# Shaping a minibinder against RecX

The target is the regulatory protein RecX from Muribaculaceae, possibly a single domain of it: MNKKTIKPENALSRLADLCARSEQCSYEVSEKLKKWGISTTDSSRILKTLKEGRYIDDFRYAAAYAADKLRFSGWGKRKIALMLRAKRIPAEHIQHVISNIDPDEYLQQAVTLLKSRCHGTSILKSREETIKIVRFGMQRGFEYDILVKAIKAIEKHAQDS

The starting design is a 94-residue minibinder: GSEEILEAIELIKDFAKGEDGRNEKGVDALEEAVYDREEINDDEAYEELAFKMAELLVAVEDLEDSDDDDDDEDDKEKFKEKYEDLVDFVRKQQ

Computed backbone of the complex, before any changes:
Amino acid sequence: MNKKTIKPENALSRLADLCARSEQCSYEVSEKLKKWGISTTDSSRILKTLKEGRYIDDFRYAAAYAADKLRFSGWGKRKIALMLRAKRIPAEHIQHVISNIDPDEYLQQAVTLLKSRCHGTSILKSREETIKIVRFGMQRGFEYDILVKAIKAIEKHAQDS
Amino acid sequence: GSEEILEAIELIKDFAKGEDGRNEKGVDALEEAVYDREEINDDEAYEELAFKMAELLVAVEDLEDSDDDDDDEDDKEKFKEKYEDLVDFVRKQQ
Repeated sequence: MNKKTIKPENALSRLADLCARSEQCSYEVSEKLKKWGISTTDSSRILKTLKEGRYIDDFRYAAAYAADKLRFSGWGKRKIALMLRAKRIPAEHIQHVISNIDPDEYLQQAVTLLKSRCHGTSILKSREETIKIVRFGMQRGFEYDILVKAIKAIEKHAQDS
Repeated sequence: GSEEILEAIELIKDFAKGEDGRNEKGVDALEEAVYDREEINDDEAYEELAFKMAELLVAVEDLEDSDDDDDDEDDKEKFKEKYEDLVDFVRKQQ
């Protein structure tokens, strides 16, 4: 069988199996169909079938992606939203997912990120080091105001030691 | 600035040519260089720069995750399209 072209029924079966093993979004599935040489018409039909079967769900994907990147990659809301937009997730899904991030968890993840770059109480000893840490947090997608709160939380904890 | 962005893209391109593992070094350099371009006085241009960077980073993720098939030429071609688009945008801002 020619591996350059996959028949649409075989593509559907392979994608259903892939989706059962890991979360996929509509964009990722579309790109695989294009890679496999599936026509635009057949691709639309396959996507519709996968969505009706709940094998893919862009909102579910976005929620799982955001939780994962926040908890395990230390990304702030701005970076998560930007990457989801690049994955062609609809803006209303992104807005809903971002707005539902628990604010106490978000602050704690900012604290964890800044501590990972901190050596002991270096934030307390130098304005220059504090500027560098805030810049690092902003590069990771955290907003300035949450980073200020995170620094204050770190400083309070250091005082209690 | 623009030169640091272009240099970071070259690091990422070298990874895509055949190195194993994740390209954290090139990605970190690109993100830092794009952040340092935040002083561009046009908010719309900065937003477009950030989006084009994100599209490139998605293409990098796709390359890193394509270890299960021999047909990664499409992933490499898409990656090339995205870095060329970003390079072209950066050069037009100069």

The site is largely helical and rich in positive charge. The target's Lys79, Lys87, Arg88 and Arg135 surround a nonpolar patch formed by Leu82, Met83 and Ala86, and the binder's helices 2, 3 and 4 face this surface.

All structures and binding effects here come from computation, not experiment. Each mutant is built on, and compared with, the best design so far, called the reference.

## Helices 2 and 3 along the basic face

Where does a mutant with aspartate in place of Glu31, valine in place of Ala45 and alanine in place of Val58 land relative to the reference?

Result: Far below it in predicted binding, with no reliable docking. In the reference, Glu31 pairs with the target's Lys79 and rests on its Gln139, Val58 meets target Ala86, and Ala45 has no steady partner. Shorter side chains may fall short, but the effects cannot be separated.

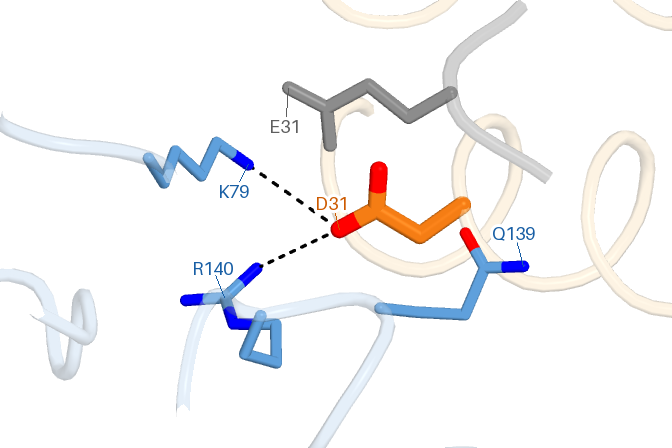
Aspartate in place of Glu31 near Lys79, Gln139 and Arg140, with the old side chain gray, the new orange and target residues blue. Each close-up shows one of several predicted models, with close polar atoms joined by dashes; the text goes by what most predictions agree on, which may be fewer bonds.

Does the binder hold more tightly or more loosely with lysine in place of Glu32, aspartate in place of Glu47 and asparagine in place of Ala50?

Result: More tightly, the prediction says, and this becomes the reference. Asp47 forms a salt bridge with target Arg85 that glutamate did not, and Asn50 settles against target Leu82, which alanine only grazed. Lys32 merely brushes target Gln139, and both it and binder Tyr35 lose touch with target Arg135. The new helix 3 contacts plausibly explain the gain.

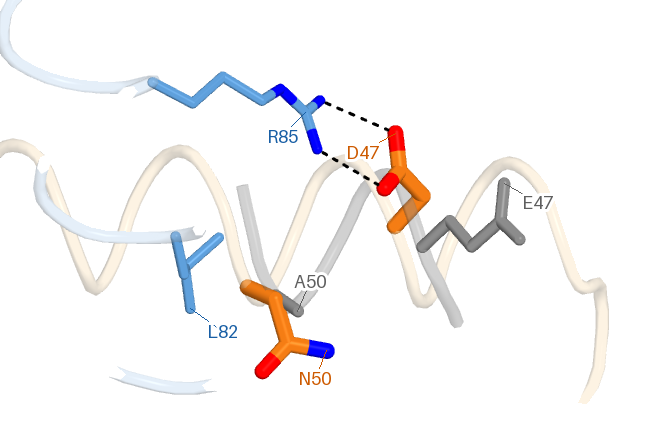
Asparagine in place of Ala50 and aspartate in place of Glu47, with target Leu82 and Arg85.

Are leucine in place of Phe51 and glutamine in place of Met53 expected to enhance affinity or reduce it?

Result: They are expected to reduce it. Phe51 spans the target's Arg85, Ala86 and Arg88, whereas leucine misses Arg88. Gln53 gives up methionine's faint contact with target Leu82. A broad ring may cover the arginine stems better, though either swap could be responsible.

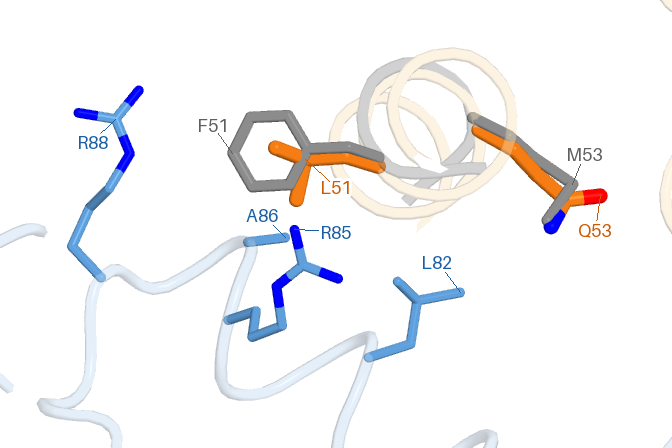
Leucine in place of Phe51 and glutamine in place of Met53, with target Leu82, Arg85, Ala86 and Arg88.

## The middle and end of helix 3

Should isoleucine in place of Glu55, with phenylalanine in place of both Leu57 and Lys82, leave binding intact or change it?

Result: Predicted binding changes greatly for the worse, and no dependable complex emerges. Binder Lys82 no longer puts a like charge near target Arg88, but Glu55's salt bridge to that arginine goes too. A ring may also fit poorly where Leu57 meets target Met83.

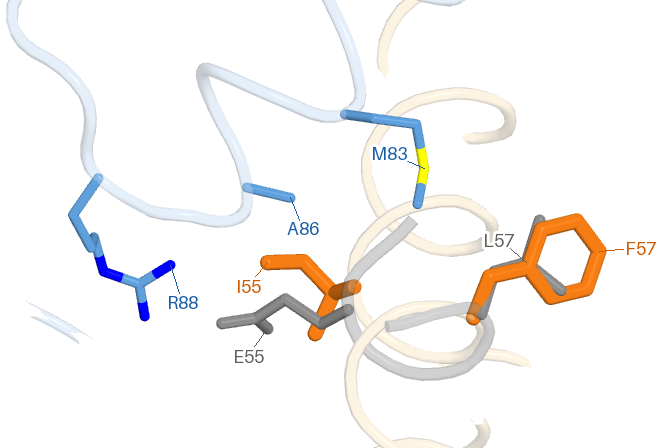
Isoleucine in place of Glu55 and phenylalanine in place of Leu57, with target Met83, Ala86 and Arg88.

Where do asparagine in place of Asp47, tyrosine in place of Glu61 and arginine in place of Lys78 put the binder?

Result: Far below the reference in modelled binding, its placement uncertain. Asp47 pairs with target Arg85, while Glu61 bridges the target's Lys69 and Lys87 and lies against Tyr65, hydrogen-bonding to it. Losing these charges seems a likelier cause than changing binder Lys78, which has no steady contact.

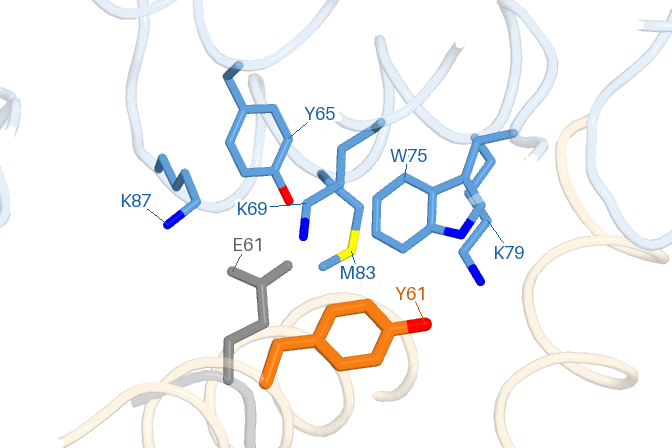
Tyrosine in place of Glu61, overlaid on the reference pose near target Tyr65, Lys69 and Lys87.

Is the hold tighter or looser with glutamine in place of Glu31 and tryptophan in place of both Ala54 and Glu55?

Result: Much looser, by prediction, with no convincing arrangement. The swaps remove the acids that pair with target Lys79 and Arg88. They also put a large ring where little Ala54 sits against target Leu82, so crowding may compound the lost attraction.

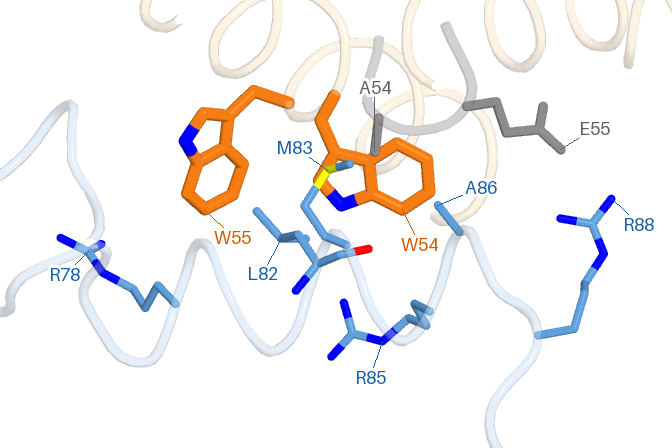
Tryptophan in place of Ala54 and Glu55, with target Leu82, Met83, Ala86 and Arg88.

Would isoleucine in place of Met53, aspartate in place of Ala54 and methionine in place of Glu61 enhance or reduce affinity?

Result: A steep reduction is expected, and the docking is unresolved. Met53 only skims target Leu82, but Ala54 lies against it, an awkward spot for a charge. Methionine also cannot reproduce Glu61's salt bridges to target Lys69 and Lys87.

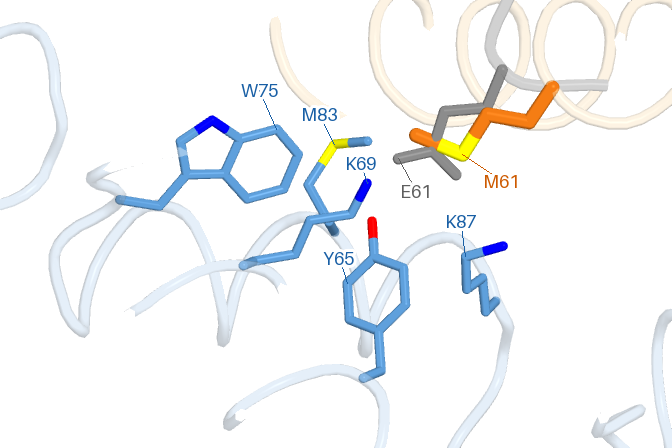
Methionine in place of Glu61, overlaid on the reference pose near target Tyr65, Lys69 and Lys87.

Do glutamates in place of Val58 and Asp62 preserve binding or alter it?

Result: They alter it, much for the worse in the prediction, leaving no trustworthy pose. Val58 leans on target Lys87, and Asp62 already sits near the target's acidic Glu28. Extra acid need not suit a basic site: Glu58 may spoil nonpolar packing, and the longer Glu62 could increase repulsion.

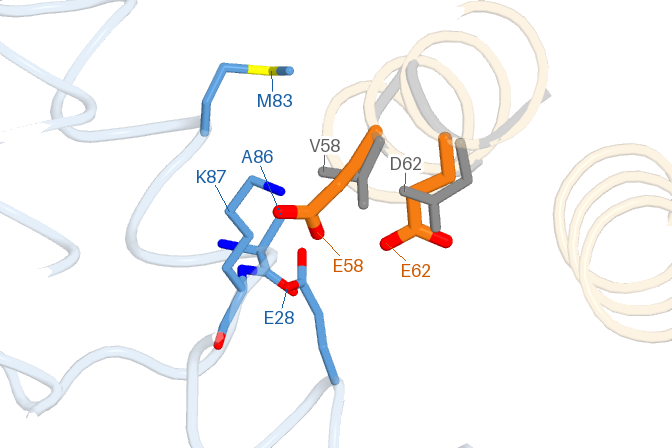
Glutamate in place of Val58 and Asp62, overlaid on the reference pose near target Glu28, Met83 and Lys87.

How does a mutant with phenylalanine in place of Met53 and alanine in place of both Leu57 and Lys78 compare?

Result: It falls far below the reference in computed binding and finds no settled position. Met53 barely reaches target Leu82 and Lys78 has no steady partner, but Leu57 covers target Met83. Alanine could leave a gap there, though the other swaps might disturb the binder's fold.

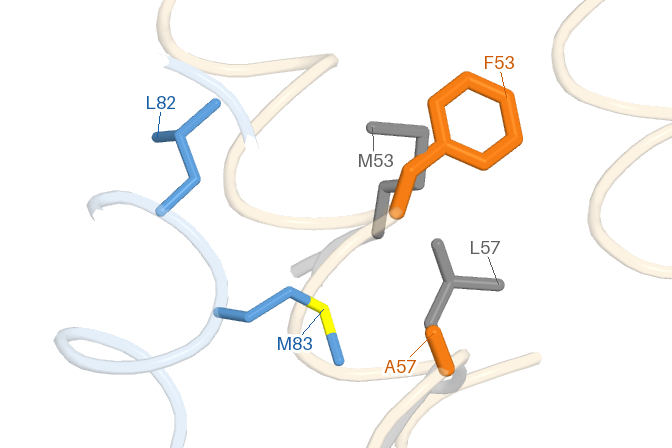
Alanine in place of Leu57 and phenylalanine in place of Met53, with target Leu82 and Met83.

## Helix 2 and the periphery

Is binding tighter or looser with lysine in place of Glu31, isoleucine in place of Tyr35 and leucine in place of Asp47?

Result: Far looser, as modelled, and the complex is poorly defined. Lys31 brings positive charge to the position that pairs with target Lys79, and Leu47 cannot bridge to target Arg85. Tyr35's ring against target Met138 also goes. Any of these could contribute.

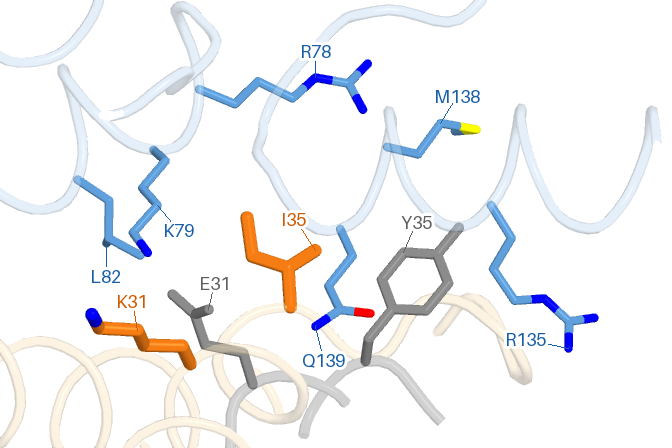
Isoleucine in place of Tyr35 and lysine in place of Glu31, overlaid on the reference pose near target Lys79, Arg135 and Met138.

What is expected for affinity with aspartate in place of Arg22, leucine in place of Asn41 and alanine in place of Glu73?

Result: It is expected to rise, and this mutant becomes the reference. None of these loop or helix 4 positions holds a steady target contact, before or after. Binder Tyr35 regains its contact with target Arg135, but the contacts do not show how the swaps help.

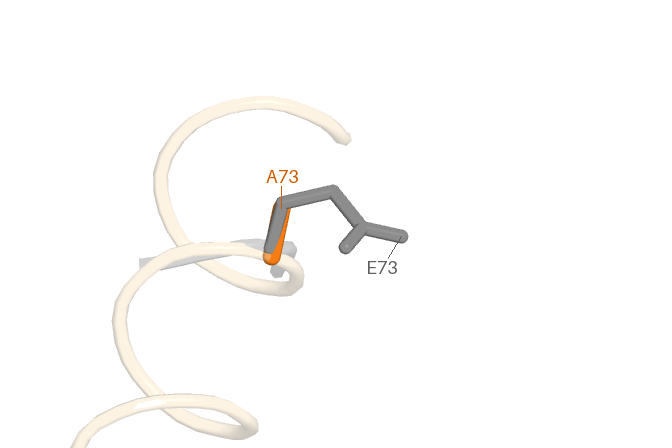
Alanine in place of Glu73, with no target residue close enough to draw.

Will lysine in place of Glu31, serine in place of Glu55 and phenylalanine in place of Asp70 leave binding intact?

Result: No, predicted binding becomes far worse, without a credible docking. Asp70 has no steady partner, but the glutamates pair with target Lys79 and Arg88. Losing those bridges and setting lysine against lysine is the likely cost.

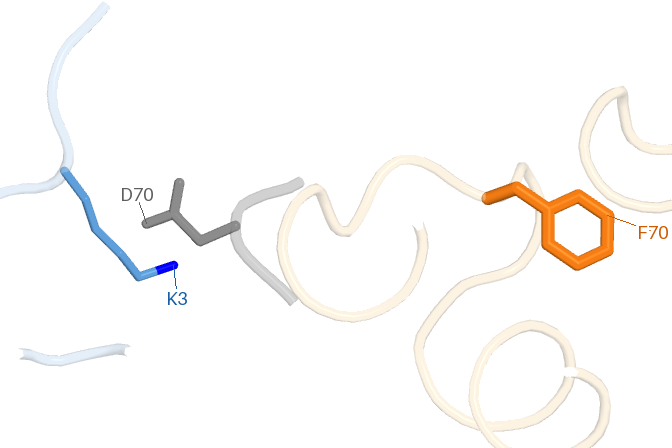
Phenylalanine in place of Asp70, overlaid on the reference pose near target Lys3.

## Around the target's Leu82 and Met83

Where does the binder land with alanine in place of Asp47 and isoleucine in place of Ala54?

Result: Far below the reference in predicted binding. Ile54 keeps target Leu82 and adds Met83, but Ala47 loses the bridge to target Arg85. Binder Asn50 also leaves target Leu82, and Phe51 leaves target Arg85 and Ala86. The larger side chain may prop the helix away from the surface.

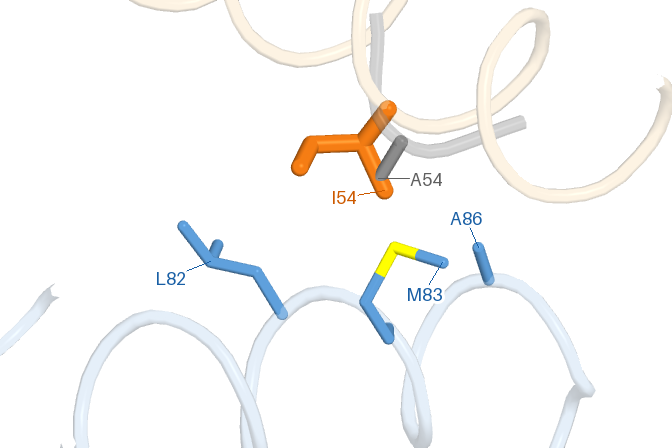
Isoleucine in place of Ala54, with target Leu82, Met83 and Ala86.

Do isoleucines in place of Glu31 and Phe51 tighten or loosen the hold?

Result: They loosen it greatly, according to the prediction. Ile31 touches target Lys79 but cannot form glutamate's salt bridge. Ile51 keeps target Arg85 and Ala86 and adds Leu82, while binder Ala54 gains target Met83. The added packing apparently cannot make up for losing the charge, the ring or both.

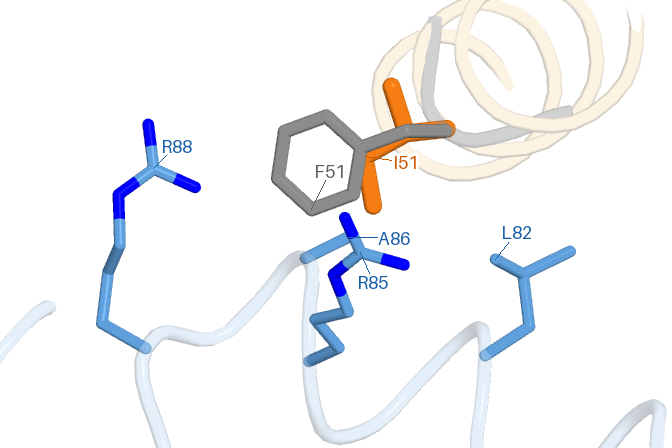
Isoleucine in place of Phe51, with target Leu82, Arg85, Ala86 and Arg88.

Are aspartate in place of Asn50, valine in place of Ala54 and glutamate in place of Asp74 likely to enhance or reduce affinity?

Result: A large reduction is expected. Val54 reaches target Met83 as well as Leu82, and Glu74 adds a salt bridge to its contact with target Lys35. However, Asp50 retreats from target Leu82, and binder Asp28 and Asp47 lose their bridges to target Arg140 and Arg85. Bulk at position 54 may again shift the fit.

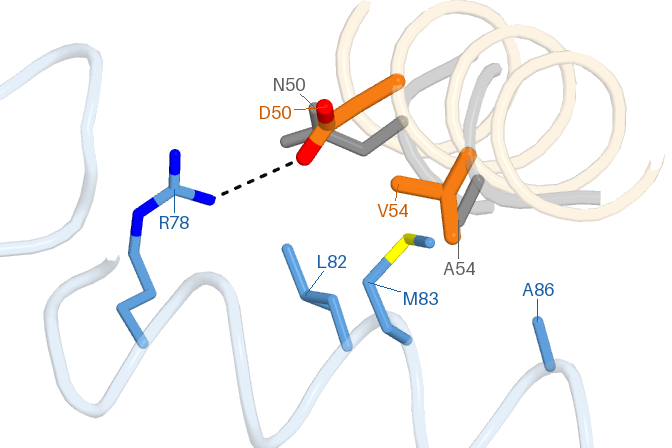
Valine in place of Ala54 and aspartate in place of Asn50, with target Arg78, Leu82, Met83 and Ala86.

## The flanks of the interface

Should phenylalanine in place of Tyr35, alanine in place of Val58 and glutamate in place of Lys92 change binding?

Result: Predicted binding stays about the same, and the reference stands. Phe35 keeps the target's Arg135, Met138 and Gln139, suggesting that the hydroxyl is dispensable. Ala58 only grazes target Met83 and Lys87, where valine leaned on Lys87, and position 92 makes no steady contact either way. This tolerance hints that the first mutant suffered from its other swaps.

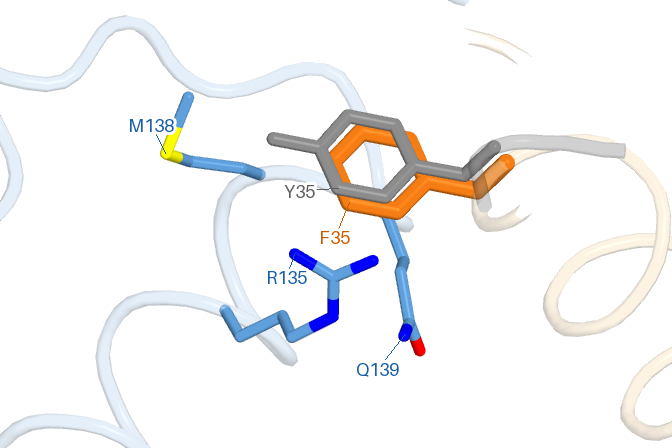
Phenylalanine in place of Tyr35, with target Arg135, Met138 and Gln139.

Where do serine in place of Lys32 and phenylalanine in place of Glu61 leave the binder?

Result: Far below the reference in computed binding, and docked differently. Ser32 loses a slight contact with target Gln139. Phe61 abandons the target's Tyr65, Lys69 and Lys87 for Lys79, Leu82 and Met83. Glutamate's polar contacts may help fix the binder's position.

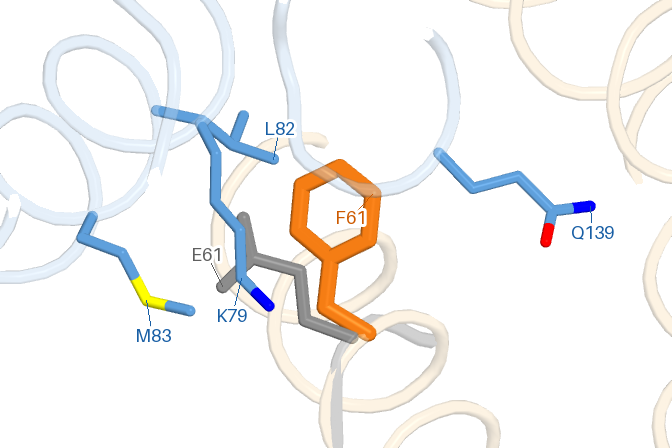
Phenylalanine in place of Glu61, with the old binder overlaid on the mutant's pose near target Lys79, Leu82 and Met83.

Is binding tighter or looser with proline in place of Asp42 and lysine in place of Tyr83?

Result: Tighter, by prediction, making this the reference. Neither position steadily contacts the target before or after, but binder Glu38 gains a salt bridge with target Arg78. Proline might stiffen the nearby loop, though neither swap is tested alone.

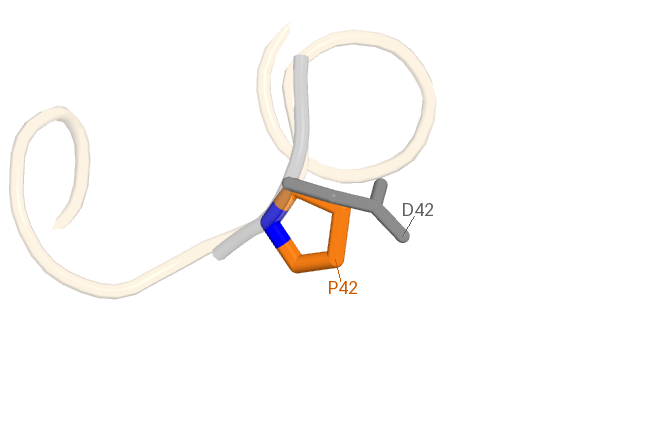
Proline in place of Asp42, with no target residue close enough to draw.

## What RecX wants from a binder

That last mutant is the best overall, with a confidently modelled interface and predicted binding far better than the start. It carries Asp22, Lys32, Leu41, Pro42, Asp47, Asn50, Ala73 and Lys83.

Its sequence is: GSEEILEAIELIKDFAKGEDGDNEKGVDALEKAVYDREEILPDEAYDELNFKMAELLVAVEDLEDSDDDDDDADDKEKFKEKKEDLVDFVRKQQ

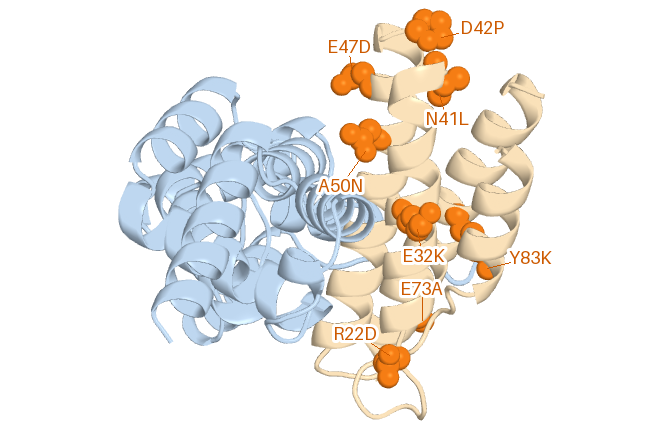
The final complex, with the target pale blue, the binder pale orange and side chains that differ from the start as orange spheres.

The predictions favor well-placed acids around a closely fitted nonpolar center. Binder Glu31 pairs with target Lys79, Asp47 with Arg85, Glu55 with Arg88, and Glu61 with Lys69 and Lys87. Every mutant giving up one of these fares far worse, although always alongside other swaps. Further out, binder Asp28, Asp36, Glu38, Asp71 and Glu77 meet target Arg140, Arg135, Arg78, Lys32 and Lys35, respectively.

In the center, the predictions favor binder Asn50 and a small Ala54 against target Leu82, Leu57 against target Met83, and Phe51 across target Arg85, Ala86 and Arg88. On the flanks, either tyrosine or phenylalanine appears to suit binder position 35, and either valine or alanine position 58. Changes away from the contact surface can also improve predicted binding.

They argue against enlarging binder position 54, putting charge into the nonpolar center, or trading the anchoring acids for extra hydrophobic contact.